Designing a nanobody against a DUF465 domain-containing protein

The surface this nanobody covers is helical, with charged and polar side chains lying among small and hydrophobic ones. It belongs to a DUF465 domain-containing protein from Acidobacteriota. All structures and binding outcomes here come from computation, and none has been measured.

Target sequence: MSYESIKAELLKNDAEFKRLYQEHQDCEGRLESIQEQGNLSADEETQAKAIKLHKLALKDRMESIIRSHSAT

Starting nanobody: QVQLVESGGGLVQAGGSLRLSCAASGITFSTYIVGWYRQAPGKERELVAGILGLLAVAYYADSVKGRFTISRDNAKNTVYLQMNSLKPEDTAVYYCAADRARRGSPDYWGQGTQVTVSS

Structure prediction before any mutation:
Amino acid sequence: MSYESIKAELLKNDAEFKRLYQEHQDCEGRLESIQEQGNLSADEETQAKAIKLHKLALKDRMESIIRSHSAT
Amino acid sequence: QVQLVESGGGLVQAGGSLRLSCAASGITFSTYIVGWYRQAPGKERELVAGILGLLAVAYYADSVKGRFTISRDNAKNTVYLQMNSLKPEDTAVYYCAADRARRGSPDYWGQGTQVTVSS
């Protein structure tokens, strides 16, 4: 199965993957909202960096799950 | 009704340690960005540390990195701030806050707990 086919099946059928995906989308929305404000305070910059790291960790975990389905 | 209750503040000598707790009712902390903020007299409230998301990603203000540790216990719906190597400049009211909104401001605040570090 292709990467996109495995992802689509997981989004339909895997509760953990759905939660990871939704949280990744939430992180994207939050970063967009922060950037729309413009001039970030130091606290806002620190929080934005943490959201970016979390978003990357979510993507890495989702890709690991997809890869495990390709191997089996 | 959402309620955040801080505890663990007090008076401590410089170099000492304190552990703050924030217990929540009415929300599930693991679905929020949960942070500790502090405000000293005459200063603006500032971020100290936060923990976010399913993966419990922790982050810290530069002034407390290496000295403070944030953690979360999902079963108790509680977030902790372990404060080590305390300095007089850490003296402040510490607030727990929870944020789910995508606007960068916390939705809920606790009433605060006083931390005083004597030299």

Numbering runs sequentially along each chain, not by antibody convention. The binder starts with its CDR2 loop against the target's Arg19 to Glu23 and Thr46 to Leu58, and CDR3 near the target's Asp26 to Ser33. Each candidate is made from, and compared with, the best design so far, called the template.

What is the predicted effect on binding of editing Ala101 to Ile in CDR3? Positive. Alanine makes no steady contact, whereas isoleucine rests against the target's Glu23, Asp26 and Cys27 and forms a backbone hydrogen bond with Arg30. Filling this space seems to outweigh the contacts that the binder's Ile33 and Arg102 give up. Ile101 joins the template.

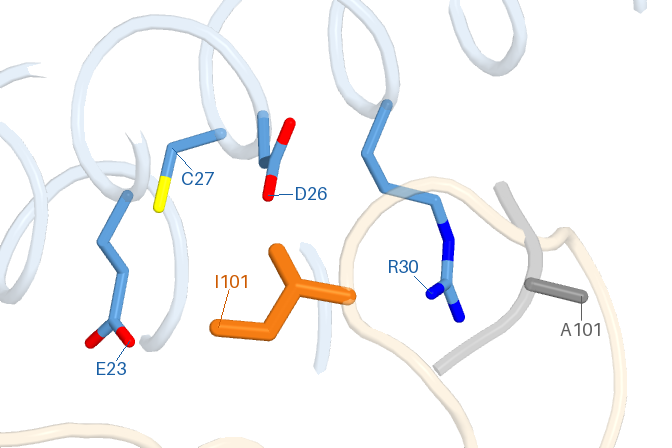
Ala101 to Ile near the target's Glu23, Asp26, Cys27 and Arg30, with the old binder overlaid on the new pose, the old side chain gray, the new orange and target residues blue. The close-ups each come from a single predicted structure, whose polar contacts are dashed; the text counts only contacts that most of the models share.

Is Tyr59 to Glu in CDR2 likely to hurt the interaction? Yes, it is predicted to hurt badly. Tyrosine lies against the target's Thr46, Gln47 and Ala50 and hydrogen-bonds to Gln47. Glutamate yields no reliable pose, perhaps because a charged side chain cannot replace the ring's broad surface. Tyr59 stays.

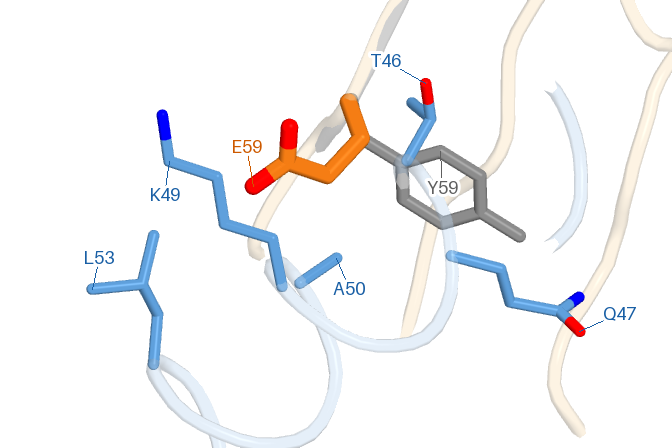
Tyr59 to Glu, overlaid on the earlier pose, near the target's Thr46, Gln47 and Ala50.

Does a candidate with Leu52 to Gly in CDR2 bind more tightly than the template? No, it is modelled as binding far less tightly. Leucine covers the target's Ala50, Ile51 and His54. With glycine the binder cannot be placed with confidence, plausibly because the edit leaves a cavity and loosens the loop.

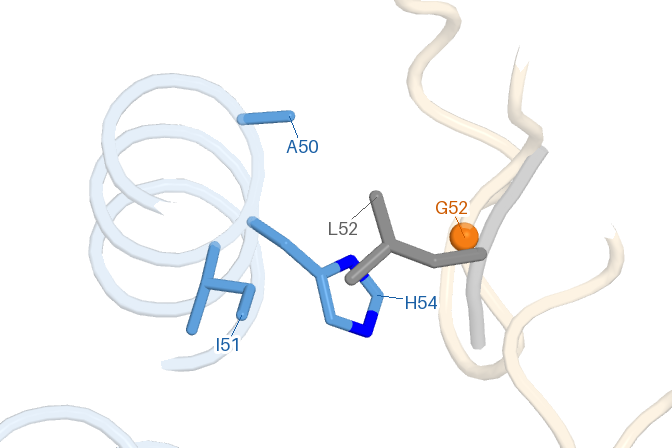
Leu52 to Gly, overlaid on the earlier pose, near the target's Ala50, Ile51 and His54.

What do Arg103 to Pro and Pro106 to Phe, both in CDR3, do to predicted binding? They improve it. Position 103 trades a backbone hydrogen bond with the target's Arg30 for close contact with Gly29, Arg30 and Ser33. Position 106 has no steady contact before or after. Neither edit can take sole credit, and both enter the template.

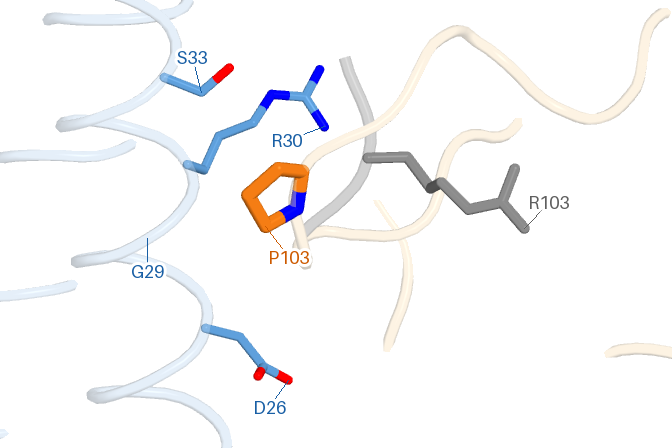
Arg103 to Pro near the target's Gly29, Arg30 and Ser33.

Would Leu52 to Ile in CDR2 be expected to weaken the interaction? No, it should help. Both side chains touch the target's Ala50, Ile51 and His54. The binder's Ile33 gains contact with the target's Ile51, while Tyr59 loses Thr46. Branching nearer the backbone may fit better, though the contacts hardly explain the gain. Ile52 is kept.

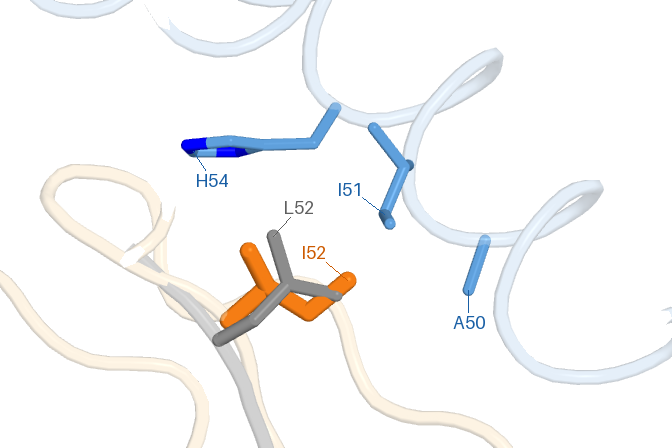
Leu52 to Ile near the target's Ala50, Ile51 and His54.

Does Leu54 to Asn in CDR2 tighten binding? No, predicted binding is much weaker. Leucine nestles against the target's Arg19, Leu20 and Glu23, with a backbone hydrogen bond to Glu23. Asparagine gives no dependable pose. It is similar in size but polar, which suggests that hydrophobic contact matters here.

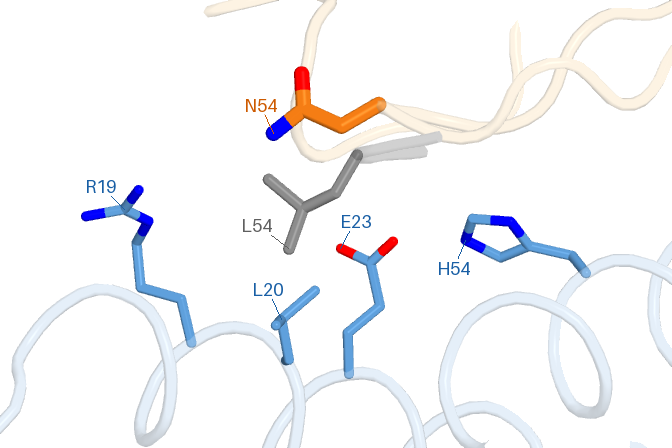
Leu54 to Asn, overlaid on the earlier pose, near the target's Arg19, Leu20 and Glu23.

What is the computed effect of pairing Leu55 to Phe in CDR2 with Asp99 to Ser in CDR3? About neutral. Phenylalanine keeps leucine's contacts with the target's His54, Ala57 and Leu58 and adds Leu20 and Arg61, but the binder's Leu54 loses Leu20. Serine gives up a salt bridge with the target's Arg30. Gains and losses may cancel, and neither edit is adopted.

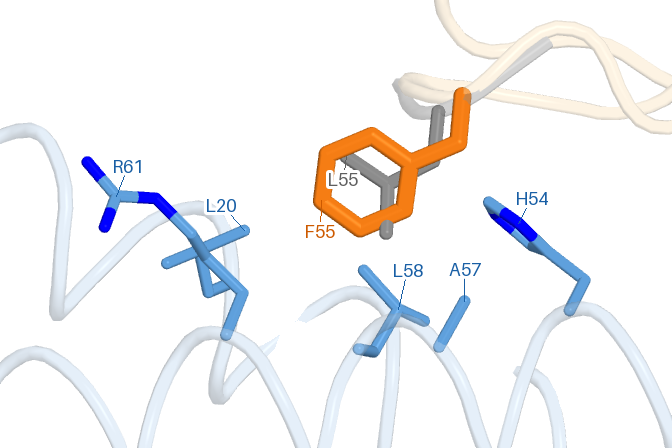
Leu55 to Phe near the target's Leu20, His54, Ala57, Leu58 and Arg61.

Is Leu55 to Phe alone likely to hurt? Yes, the prediction is worse. The ring again reaches the target's Leu20 and Arg61, and the binder's Val57 and Tyr59 also gain contacts. These additions do not explain the decline, and they show that touching more residues need not mean a better fit.

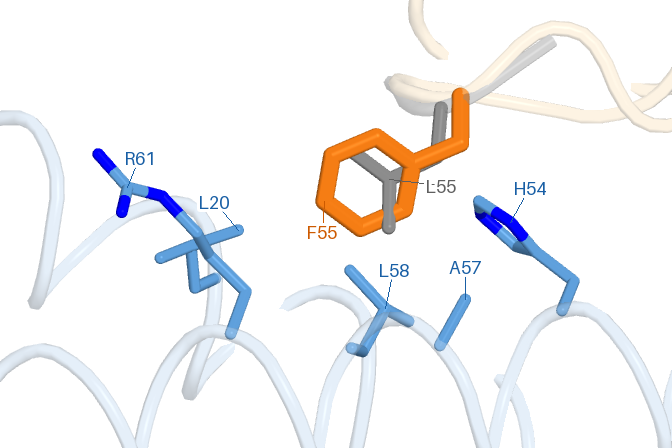
Leu55 to Phe alone, near the target's Leu20, His54, Leu58 and Arg61.

Does Asp99 to Ser alone make the candidate bind more tightly? No, predicted binding is about the same. The salt bridge with the target's Arg30 gives way to a glancing contact. The pair may contribute little because water competes for both charges. The template is unchanged.

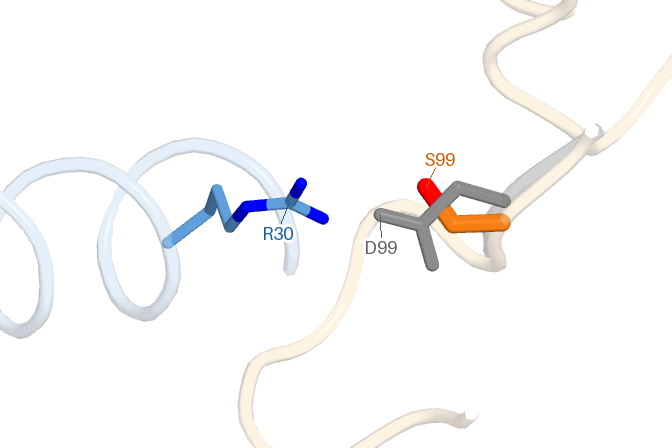
Asp99 to Ser near the target's Arg30.

How does Leu55 to Lys in CDR2 affect predicted binding? Very negatively. Leucine sits against the target's His54, Ala57 and Leu58, while lysine leaves the pose uncertain. A charge is probably unwelcome on this largely nonpolar patch, so Leu55 stays.

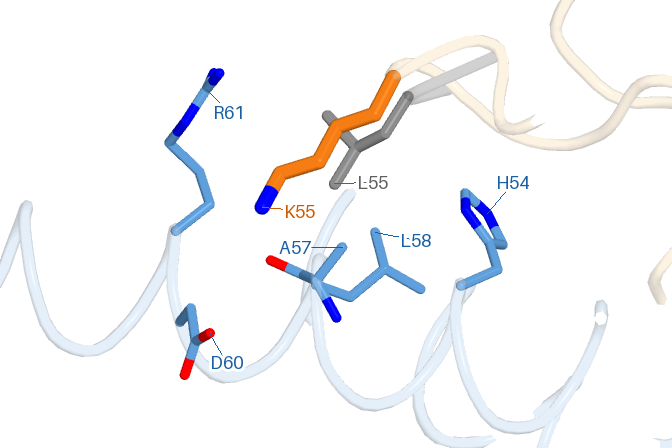
Leu55 to Lys, overlaid on the earlier pose, near the target's His54, Ala57 and Leu58.

Might Ile101 to Asn in CDR3 harm the interaction? Yes, severely, according to the prediction. Asparagine only grazes the target's Glu23, Asp26 and Arg30 and loses Cys27. The binder's Arg102 and Pro103 shed contacts, and Tyr59 loses its hydrogen bond. Despite the charged surroundings, this site seems to favor a nonpolar side chain.

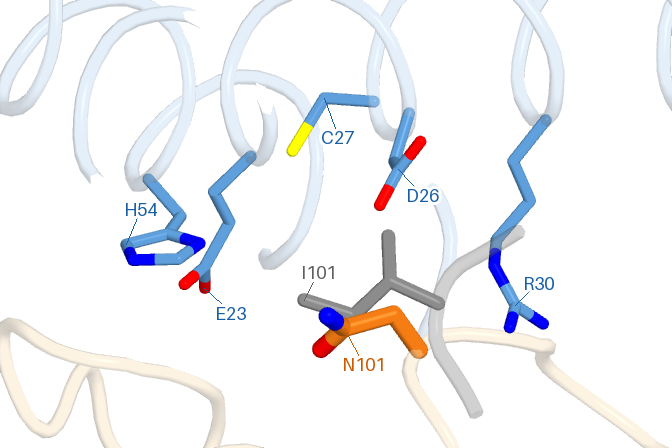
Ile101 to Asn near the target's Glu23, Asp26, Cys27 and Arg30.

Does combining Val57 to Leu in CDR2 with Asp99 to Ser in CDR3 give tighter binding? Yes, it is modelled as tighter. Valine touches only the target's His54, whereas the longer leucine also reaches Ala50 and Leu53. Serine again forfeits the Arg30 salt bridge. Since that edit is neutral alone, the gain probably comes from Leu57. Both are carried forward.

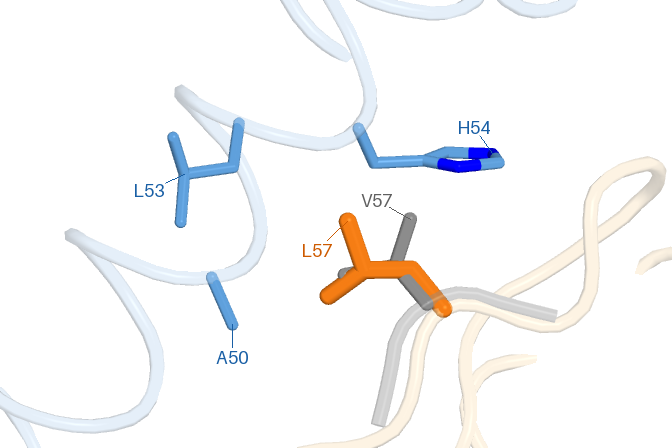
Val57 to Leu near the target's Ala50, Leu53 and His54.

What is the expected effect of Ile52 to Tyr in CDR2? Strongly negative. Tyrosine keeps the target's Ile51 and His54 and reaches Cys27, but loses Ala50. The binder's Leu57 also loses Ala50, Arg102 leaves Asp26, and Tyr59 no longer hydrogen-bonds to Gln47. The ring appears too bulky for this site.

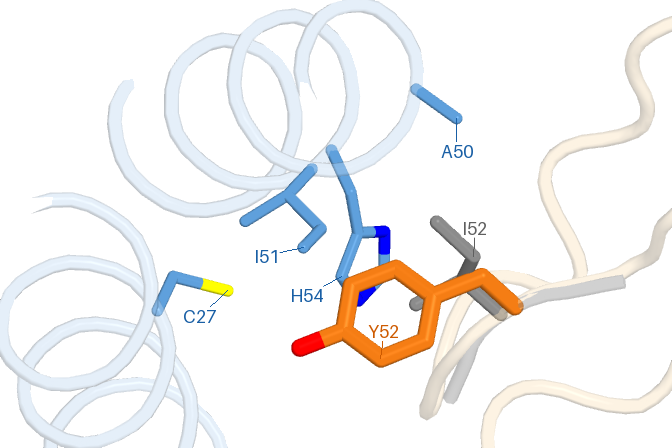
Ile52 to Tyr near the target's Cys27, Ala50, Ile51 and His54.

Is Leu54 to Asp in CDR2 likely to damage the interaction? Yes, the predicted damage is large. Aspartate forms a salt bridge with the target's Arg19 but abandons Leu20 and Glu23. The pose shifts, and the binder's framework Leu47 loses its hold on the target's Asp43. As with asparagine, a polar group seems a poor substitute for leucine.

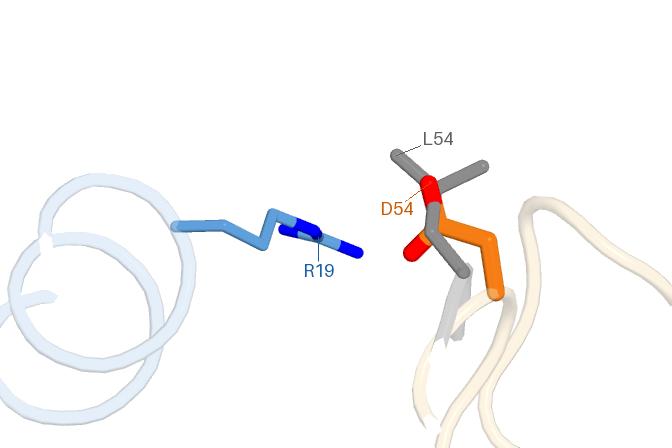
Leu54 to Asp near the target's Arg19, with the old binder overlaid on the new pose.

Does Gly53 to Arg in CDR2 strengthen binding? No, computed binding is far weaker. Glycine just brushes the target's Glu23 and His54. Arginine could in principle pair with Glu23, yet no trustworthy pose emerges. There may be too little room, or the loop may need glycine's flexibility.

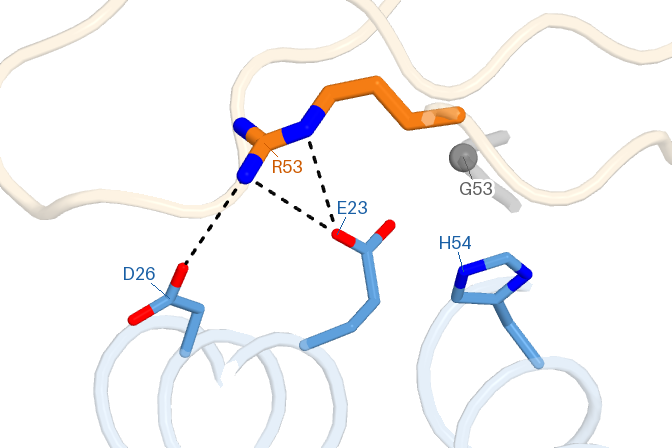
Gly53 to Arg, overlaid on the earlier pose, near the target's Glu23, Asp26 and His54.

What do Arg100 to Gln and Ile101 to Gln in CDR3 do to predicted binding? They weaken it greatly. Position 100 keeps its backbone hydrogen bond with the target's Arg30. Gln101 touches Glu23 and Asp26 and hydrogen-bonds to Glu23, but loses Cys27 and its own bond to Arg30. This echoes the asparagine result, although either edit could contribute.

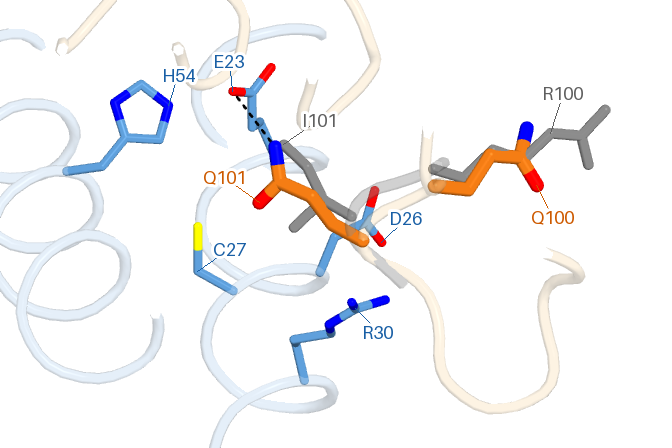
Arg100 to Gln and Ile101 to Gln near the target's Glu23, Asp26, Cys27 and Arg30.

Would Pro103 to Thr in CDR3 hurt the interaction? No, the prediction stays about the same. Proline leans on the target's Gly29 and Arg30, while threonine only skims Arg30, and the binder's Arg100 and Ile101 lose their backbone hydrogen bonds to it. These contacts appear dispensable, but with no gain the template keeps Pro103.

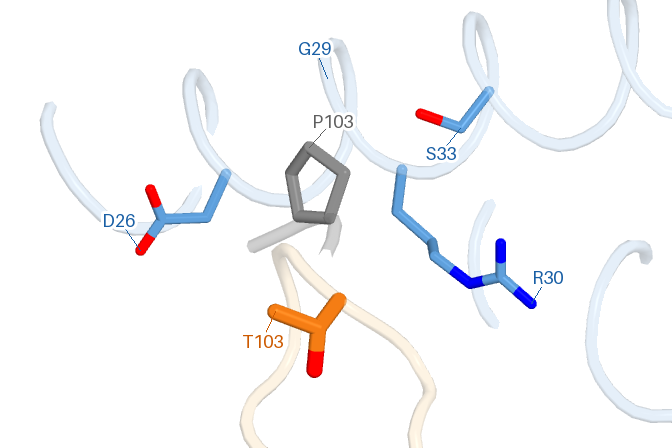
Pro103 to Thr near the target's Gly29 and Arg30.

Does a candidate with Ile101 to Arg and Arg102 to Lys in CDR3 bind more tightly? No, it is predicted to bind much less tightly. Position 101 loses the target's Glu23, Asp26 and Cys27 and hardly reaches Arg30. Position 102 moves from Asp26 to Ser33, and the binder's Pro103 loses its contacts. Losing isoleucine is a plausible cause, but the edits are not separated.

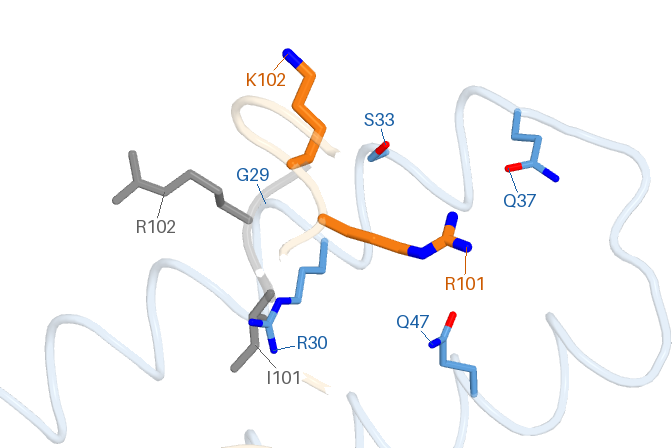
Ile101 to Arg and Arg102 to Lys near the target's Gly29, Arg30 and Ser33, with the old binder overlaid on the new pose.

The best design overall carries Leu52 to Ile, Val57 to Leu, Asp99 to Ser, Ala101 to Ile, Arg103 to Pro and Pro106 to Phe. Its modelled interface is confident, and it is predicted to bind far better than the starting nanobody.

Final nanobody: QVQLVESGGGLVQAGGSLRLSCAASGITFSTYIVGWYRQAPGKERELVAGIIGLLALAYYADSVKGRFTISRDNAKNTVYLQMNSLKPEDTAVYYCAASRIRPGSFDYWGQGTQVTVSS

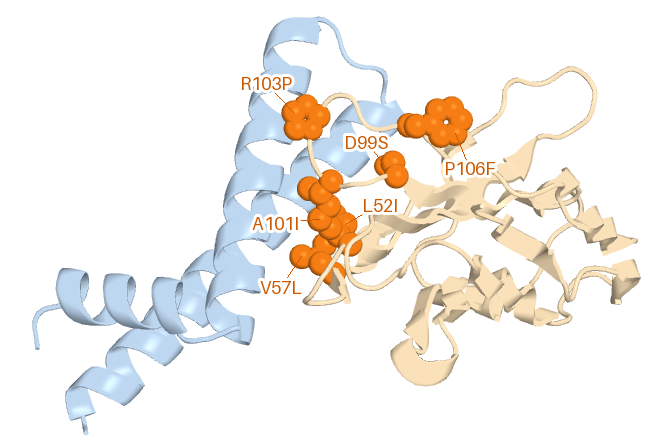
The final complex, with the target pale blue, the binder pale orange and side chains that differ from the start as orange spheres.

For this target, the predictions favor medium-sized aliphatic side chains fitted against the helices. In CDR2, the binder's Ile52, Leu55 and Leu57 surround the target's His54 and its nonpolar neighbors, and Leu54 covers Arg19, Leu20 and Glu23. Position 53 does best left as glycine, and Tyr59 supplies a ring and a hydrogen bond at the target's Gln47. In CDR3, Ile101 fills the space beside the target's Glu23, Asp26 and Cys27, while positions 99 and 103 are more tolerant.

The predictions argue against the polar or charged replacements tried at binder positions 54, 55, 59 and 101, against arginine at 53, glycine at 52, and aromatic rings at 52 or 55. Even on this charged surface, they favor a snug hydrophobic fit over a salt bridge gained at its expense.